# Mutations in a minibinder against a Lachnospiraceae core-binding domain

The target is a core-binding (CB) domain-containing protein from Lachnospiraceae.

Target sequence: MNEHLSAFVGYLTDKEKSKSTIESYTRYVKKFLKYVDGNEITKELVMQYRELLERKGSAYSTINLILISINCYFLILEFDLKITD

Starting minibinder sequence: SEQIKKARRAFLQLMAEEVKEEGENLDLDVVEFMLLMFEEMFEQFEQERHSGGGMSPAEESDMRMVKAAIEILKEIREKKAEEEAKKEEEEQ

Folding the sequences together gives this model.
């Protein structure tokens, strides 16, 4: 997982995101991966995670930012985006 | 891996639905990040289509969903930019 997180950070750095933004997005991904605890990621599990964030009282804009950050992480892994040469 | 593809697909479906339902309520920063990600997804889908392997019905559905979301997000971004320009005009 460190290898995958490094690729994520590299992608965000290439897109010129600030250090604080990268740290926040990385934290969002790490929290989700801990929640998953190695289980299969299904649409139902992702919807349960969104409900958890809503119950914690997070604003909708914050929840959407969290979810799109995680989506970005899996996109990079699926397509092996060319950011490492 | 197939697990990574399943995860990406699950998040794509959820985010595309959110764009349709909450459109105007999304902050500009979120809209811009969504656009970046959805445009990247669309480019990757286009690469897979042209690589000669073809796309499954599920992948074609995902591609259409991404394209629709991009169109909505671009309209939202344009509207928000228009509101900002009008606001600056009123301050003069």
């Amino acid at each position: 997982m460190n290898e995958h997180l490094s690729a994520f950070v590299g992608y965000l750095t290439d897109k010129e995101k600030s250090k604080s933004t990268i740290e926040s997005y990385t934290r969002y991904v790490k929290k989700f991966l801990k929640y998953v605890d190695g289980n299969e990621i299904t649409k139902e599990l992702v919807m349960q995670y969104r409900e958890l964030l809503e119950r914690k009282g997070s604003a909708y804009s914050t929840i959407n930012l969290i979810l799109i950050s995680i989506n970005c992480y899996f996109l990079i892994l699926e397509f092996d985006l060319k950011i490492t040469d | 891996s197939e697990q990574i593809k399943k995860a990406r697909r699950a998040f794509l479906q959820l985010m595309a639905e959110e764009v349709k339902e909450e459109g105007e309520n999304l902050d500009l920063d979120v809209v811009e990040f969504m656009l970046l990600m959805f445009e990247e997804m669309f480019e990757q889908f286009e690469q897979e289509r042209h690589s000669g392997g073809g796309m499954s019905p599920a992948e074609e559905s995902d591609m259409r969903m991404v394209k629709a979301a991009i169109e909505i997000l671009k309209e939202i971004r344009e509207k928000k930019a228009e509101e900002e320009a009008k606001k600056e005009e009123e301050e003069q």

All structures and binding outcomes here are computed from models of the complex, and none is measured.

Design 1. Binder methionine 34 is changed to leucine, and the variant's predicted affinity is lower than that of the starting sequence, which remains the working design. Met34, in helix 2, rests against target Ile68. The variant cannot be placed reliably on the target, so its contacts are unknown, but a shorter, branched side chain may fit less well.

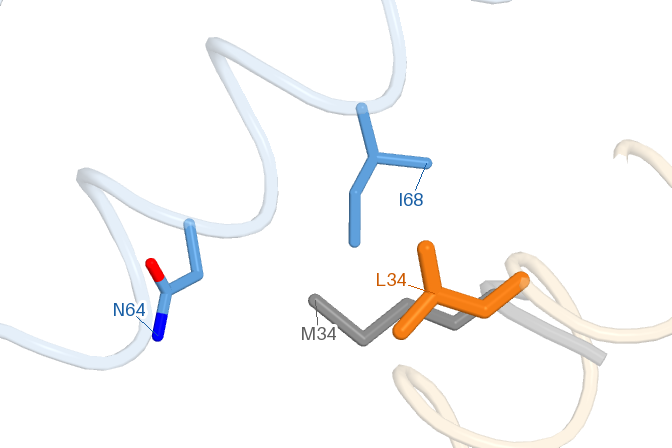
Methionine 34 to leucine near target Asn64 and Ile68, with the old side chain gray, the new one orange and target residues blue. Here and below, any dashes link polar atoms that lie close in one sampled model; the text goes by what most predictions agree on, which may be fewer bonds.

Design 2. With binder phenylalanine 11 changed to arginine, the target is predicted to be engaged far worse than by the working design. Phe11, in helix 1, occupies a largely nonpolar pocket formed by target Phe32, Val46, Leu67, Ile70, Asn71 and Phe74. No dependable complex emerges with arginine, whose charge is probably costly to bury there.

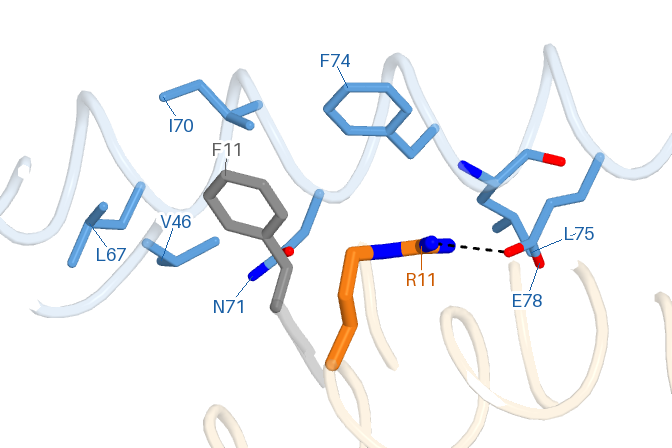
Phenylalanine 11 to arginine, with target Val46, Leu67, Ile70, Asn71, Phe74, Leu75 and Glu78.

Design 3. Changing binder aspartate 27 to threonine and glutamate 40 to glutamine is expected to make binding much stronger. In the loop between helices 1 and 2, Thr27 keeps aspartate's hydrogen bond to target Ser61 and also packs against that residue. In helix 2, Gln40 retains glutamate's contact with target Leu75, reaches Leu81 and hydrogen-bonds to Tyr11. Binder Glu18 and the backbone of Glu22 also gain hydrogen bonds to target Tyr60, and binder Glu48 no longer crowds the like charge of target Glu78. Removing two charges while keeping polar groups may suit these sites, though neither mutation can be credited alone. This becomes the working design.

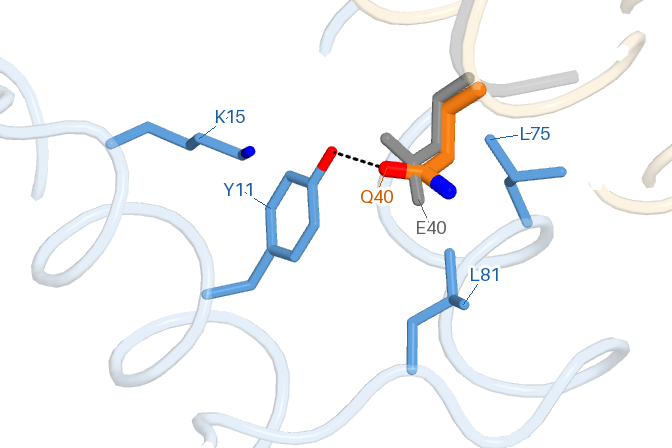
Glutamate 40 to glutamine, with target Tyr11, Lys15, Leu75 and Leu81.

Design 4. Binder phenylalanine 33 to methionine, combined with glutamate 48 to aspartate, greatly weakens predicted binding. In helix 2, Phe33 lies among target Tyr25, Leu65, Ile68, Ser69 and Cys72, whereas Glu48 only grazes target Phe79. The variant's placement is uncertain. Loss of the well-surrounded ring is the likelier cause, although the pair does not establish this.

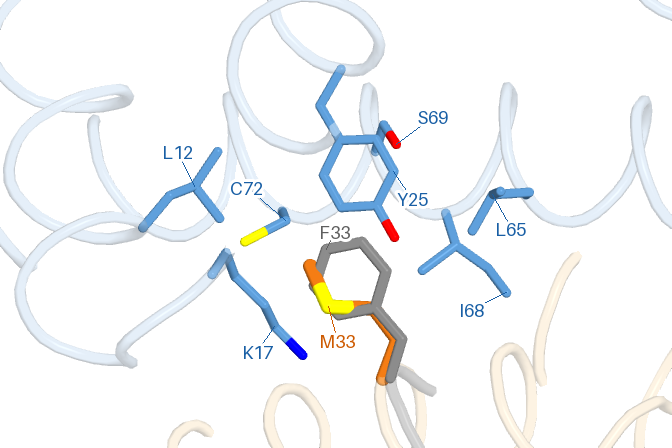
Phenylalanine 33 to methionine, with target Leu12, Lys17, Tyr25, Leu65, Ile68, Ser69 and Cys72.

Design 5. Binder leucine 36 becomes phenylalanine and phenylalanine 45 becomes leucine. Predicted affinity falls sharply. Both sit in helix 2, where Leu36 lies against target Lys15 and Phe45 against target Phe79. The model yields no trustworthy arrangement, so added bulk at 36 cannot be separated from the lost aromatic contact at 45.

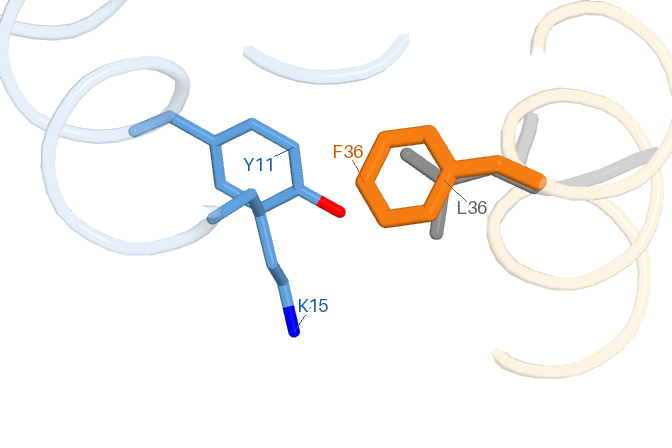
Leucine 36 to phenylalanine, with target Tyr11 and Lys15.

Design 6. The variant carrying binder alanine 10 to valine and methionine 15 to leucine performs better in the predictions than the working design. Ala10 touches only target Lys43, while the larger valine also reaches Thr42 and Val46. Leu15 keeps methionine's contact with target Leu67 and exchanges Asn64 for Ile68 and Asn71. Binder Leu14 also gains contact with target Lys43. Fuller packing along helix 1 plausibly explains the gain, and both mutations enter the working design.

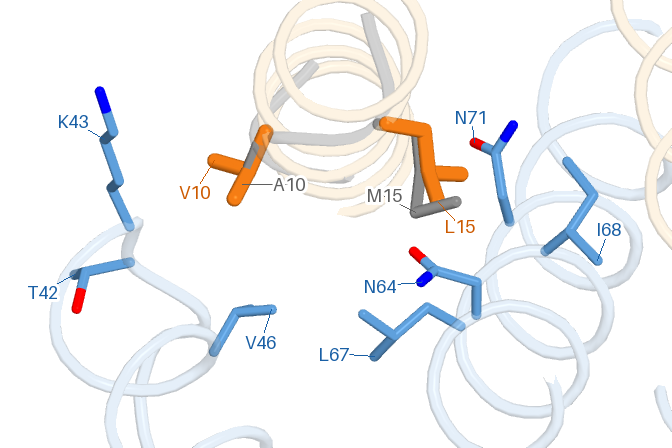
Methionine 15 to leucine and alanine 10 to valine, with target Thr42, Lys43, Val46, Asn64, Leu67, Ile68 and Asn71.

Design 7. Binder phenylalanine 33 is changed to leucine, and modelled affinity appears far lower than that of the working design. The ring now contacts target Leu12 as well as Tyr25, Leu65, Ile68, Ser69 and Cys72. Leucine, like methionine in design 4, leaves the binding geometry unresolved. Nonpolar character alone seems insufficient at a site that probably needs a broad, flat ring.

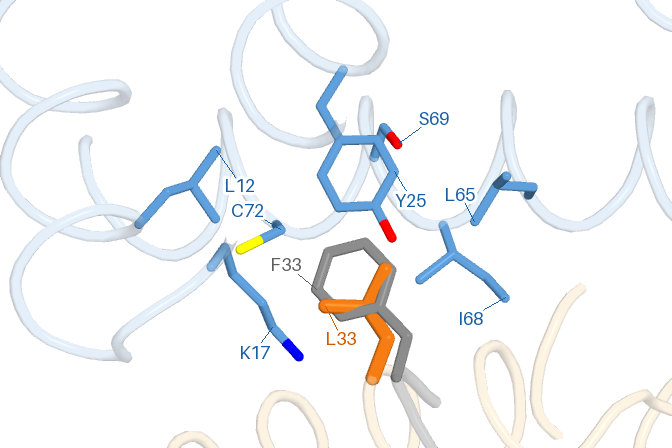
Phenylalanine 33 to leucine, with target Leu12, Lys17, Tyr25, Leu65, Ile68, Ser69 and Cys72.

Design 8. With binder phenylalanine 11 changed to tyrosine and leucine 36 to arginine, predicted engagement is much poorer, and no reliable complex forms in the model. Tyrosine would bring a hydroxyl into the nonpolar pocket around target Leu67, Ile70 and Phe74. Arginine would put a positive charge where leucine meets target Lys15. Either could be responsible.

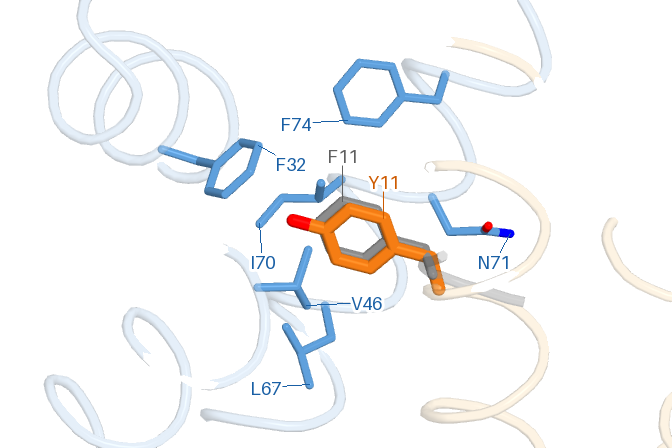
Phenylalanine 11 to tyrosine, with target Phe32, Val46, Leu67, Ile70, Asn71 and Phe74.

Design 9. Changing binder leucine 14 to arginine and glutamate 18 to aspartate is expected to make binding far weaker. In helix 1, Leu14 contacts target Lys43 and Val46, while Glu18 forms a salt bridge with target Arg50 and a hydrogen bond with Tyr60. The variant has no well-defined position on the target. Arginine would add positive charge near Lys43 and aspartate would shorten the acidic side chain, but this pair cannot distinguish the two effects.

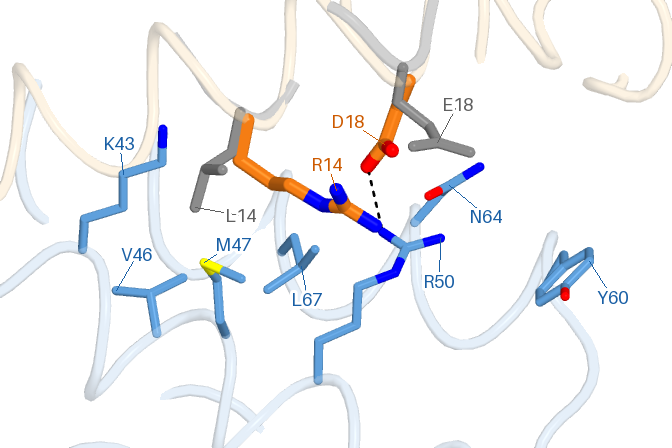
Glutamate 18 to aspartate and leucine 14 to arginine, with target Lys43, Val46, Met47, Arg50, Tyr60, Asn64 and Leu67.

Design 10. Binder phenylalanine 45 to arginine greatly weakens modelled binding. Arginine gives up the ring's contact with target Phe79 and forms a salt bridge with Glu78, while approaching the positive charge of target Lys82. The new ion pair apparently does not repay the lost packing and the repulsion.

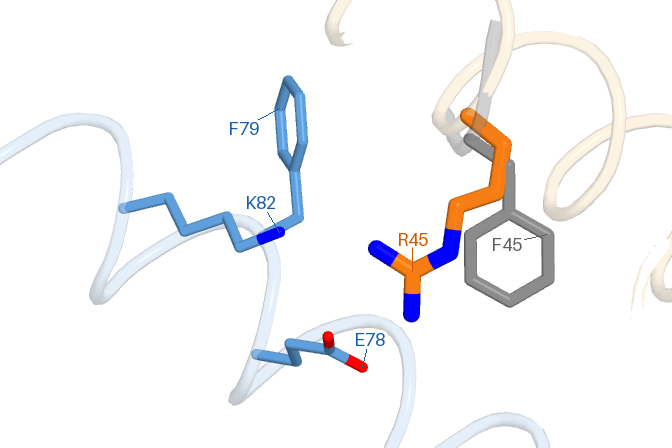
Phenylalanine 45 to arginine, with target Glu78, Phe79 and Lys82.

Design 11. Binder methionine 41, in helix 2, becomes isoleucine. Predicted affinity drops steeply. Both side chains touch target Leu75, so the contacts do not explain the result. Isoleucine branches close to the backbone and may be less adaptable within the helix.

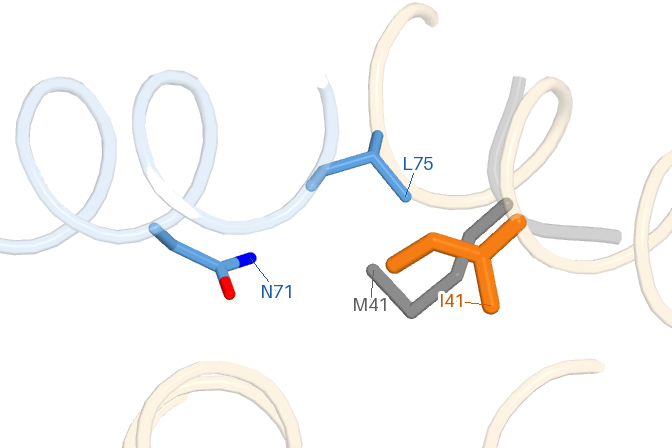
Methionine 41 to isoleucine, with target Asn71 and Leu75.

Design 12. The variant with binder leucine 15 to valine and methionine 37 to phenylalanine performs far worse in the predictions than the working design. Val15 keeps target Leu67 and Ile68 but loses Asn71. In helix 2, Phe37 retains target Ile68 and Cys72 and trades Tyr11 for Asn71 and Leu75. Binder Gln40 shifts its packing from target Leu75 to Tyr11, and binder Leu14 loses target Lys43. The shorter valine, the bulkier ring or both may disturb the fit.

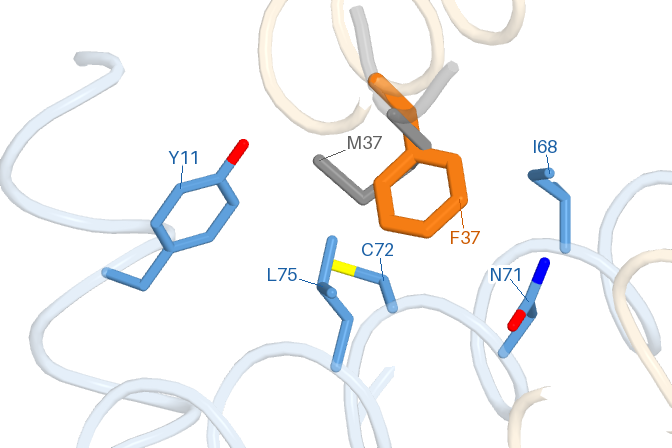
Methionine 37 to phenylalanine, with target Tyr11, Ile68, Asn71, Cys72 and Leu75.

Design 13. Binder glutamine 40 is changed to isoleucine, and predicted affinity is much lower than that of the working design. Isoleucine still touches target Leu75 but loses Leu81 and cannot hydrogen-bond to Tyr11. Binder Leu36 and Met37 also lose target Lys15 and Tyr11, respectively. Together with design 3, this suggests that position 40 suits a long, neutral, polar side chain.

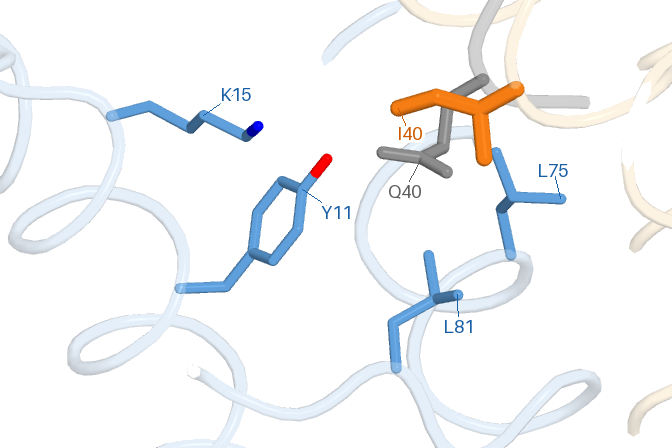
Glutamine 40 to isoleucine, with target Tyr11, Lys15, Leu75 and Leu81.

Design 14. With binder leucine 26 changed to tryptophan, the target is engaged far less well in the model. This loop leucine contacts target Tyr60 and Asn64, whereas tryptophan keeps only Asn64. Packing is also lost between binder Glu18 and target Tyr60, binder Val30 and target Leu65, and binder Leu14 and target Lys43. The large ring may displace its neighbours.

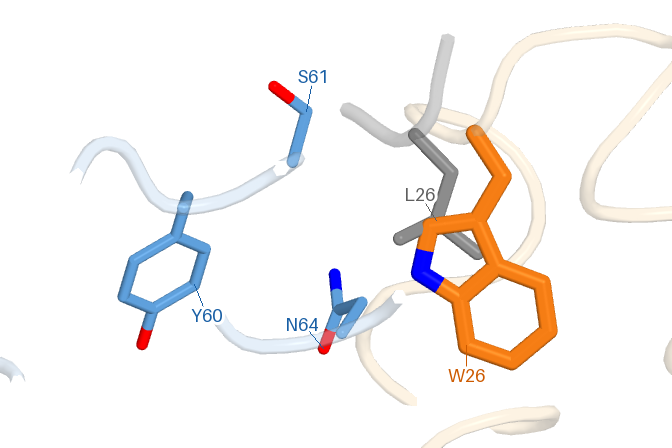
Leucine 26 to tryptophan, with target Tyr60, Ser61 and Asn64.

Design 15. Changing binder alanine 7 to methionine and glutamate 22 to isoleucine, both in helix 1, is expected to make binding weaker. Met7 reaches only the target residues that alanine already touches, Ile41 and Phe74. Ile22 meets target Asn64, but the backbone hydrogen bond to Tyr60 disappears. Helix 1 also loses contacts with target Thr42, Lys43 and Phe74, while the loop and helix 2 gain others. This suggests a shift in seating that cannot be assigned to either mutation.

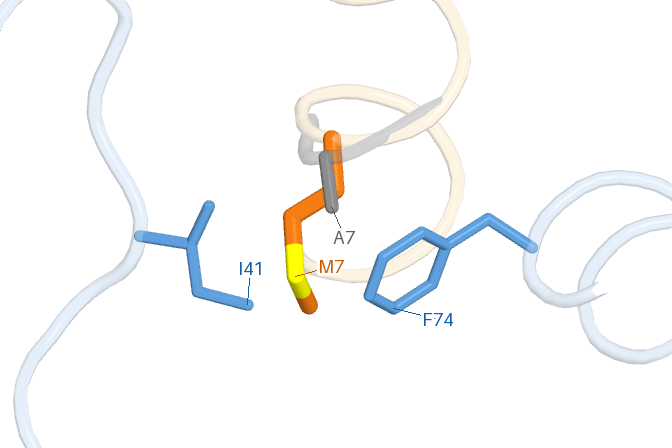
Alanine 7 to methionine, with target Ile41 and Phe74.

Design 16. Binder phenylalanine 33 to leucine, combined with methionine 34 to histidine, severely weakens predicted binding and leaves the complex poorly defined. The pair removes the ring beside target Tyr25 and puts a polar group where Met34 meets target Asn64 and Ile68. Leu33 alone causes a large loss in design 7, so little can be concluded about histidine.

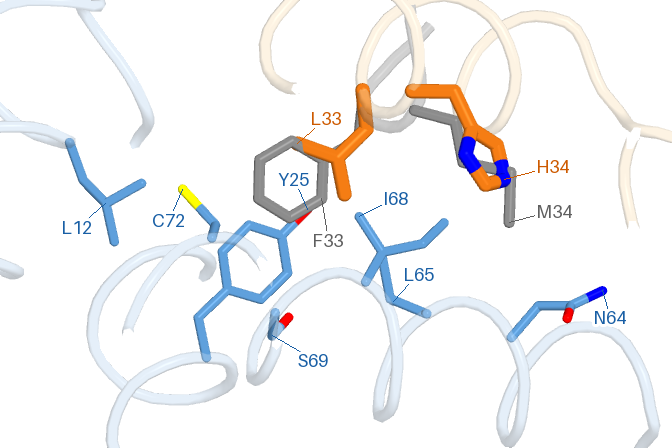
Phenylalanine 33 to leucine and methionine 34 to histidine, with target Leu12, Tyr25, Asn64, Leu65, Ile68, Ser69 and Cys72.

Design 17. Binder glutamate 18 becomes aspartate, this time alone. Predicted affinity improves. Asp18 preserves the salt bridge with target Arg50 and the packing against Tyr60, which it now hydrogen-bonds through the backbone. It also touches and hydrogen-bonds to target Asn64, and binder Glu22 gains packing against Tyr60. The shorter acid seems to fit this polar patch more closely, which implicates Arg14 in the loss seen in design 9. Asp18 joins the working design.

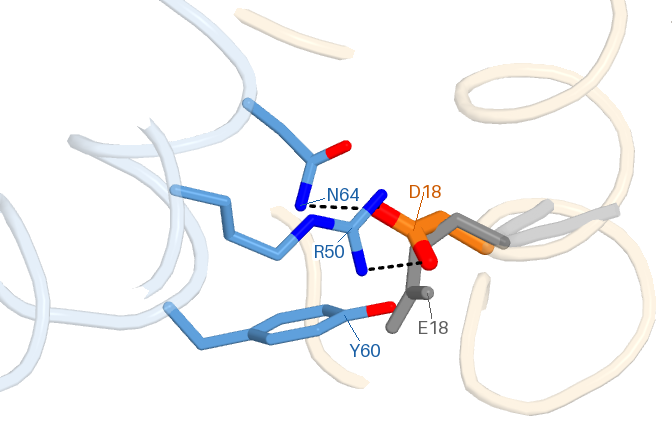
Glutamate 18 to aspartate, with target Arg50, Tyr60 and Asn64.

Design 18. The variant with binder leucine 36 to asparagine performs far worse in the predictions than the working design and cannot be positioned with confidence. Leu36 probably covers the hydrocarbon stem of target Lys15, which a short polar residue would do poorly. Asparagine may also destabilize helix 2.

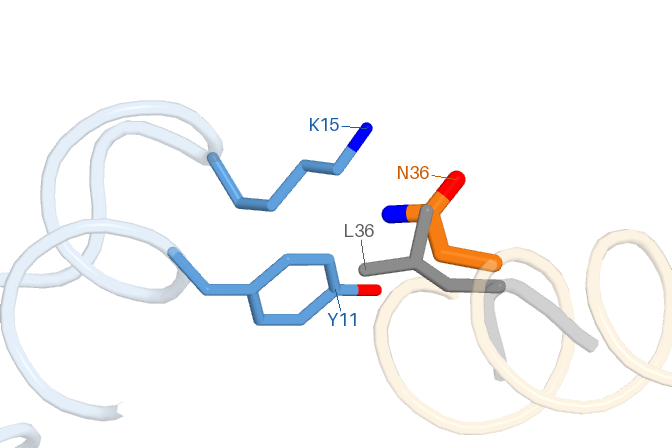
Leucine 36 to asparagine, with target Tyr11 and Lys15.

Design 17 is the best overall, with a confidently modelled interface and much stronger predicted binding than the starting minibinder. It carries Val10, Leu15, Asp18, Thr27 and Gln40.

Final sequence: SEQIKKARRVFLQLLAEDVKEEGENLTLDVVEFMLLMFEQMFEQFEQERHSGGGMSPAEESDMRMVKAAIEILKEIREKKAEEEAKKEEEEQ

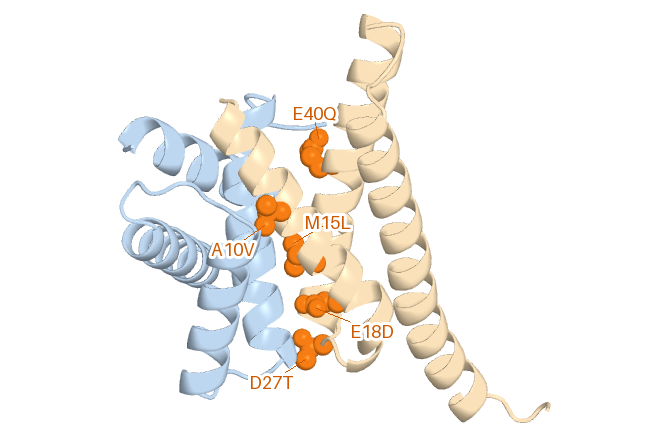
The whole final complex, with the target pale blue, the binder pale orange and side chains that differ from the start shown as orange spheres.

The predictions favor a binder anchored by two phenylalanines, Phe11 in the pocket around target Leu67, Ile70 and Phe74, and Phe33 among target Tyr25, Leu65, Ile68 and Cys72. Around them, they favor nonpolar binder residues of particular shapes: leucine at 26 and 36, methionine at 34 and 41, and phenylalanine at 45. Val10, Leu14, Leu15 and Met37 extend this packing, though they are tested only in combinations.

At the polar sites, the models prefer a short acid at binder position 18, facing target Arg50, Tyr60 and Asn64. They also favor a neutral amide at 40 for target Tyr11 and, as its partner in the same design, threonine at 27 for target Ser61. The changes to avoid are positive charge at 11 or 45, and probably at 14, loss of the ring at 33, a bulky ring at 26, isoleucine at 40 and a short polar residue at 36. Even exchanges among nonpolar residues can be costly, so shape appears to matter as much as hydrophobicity.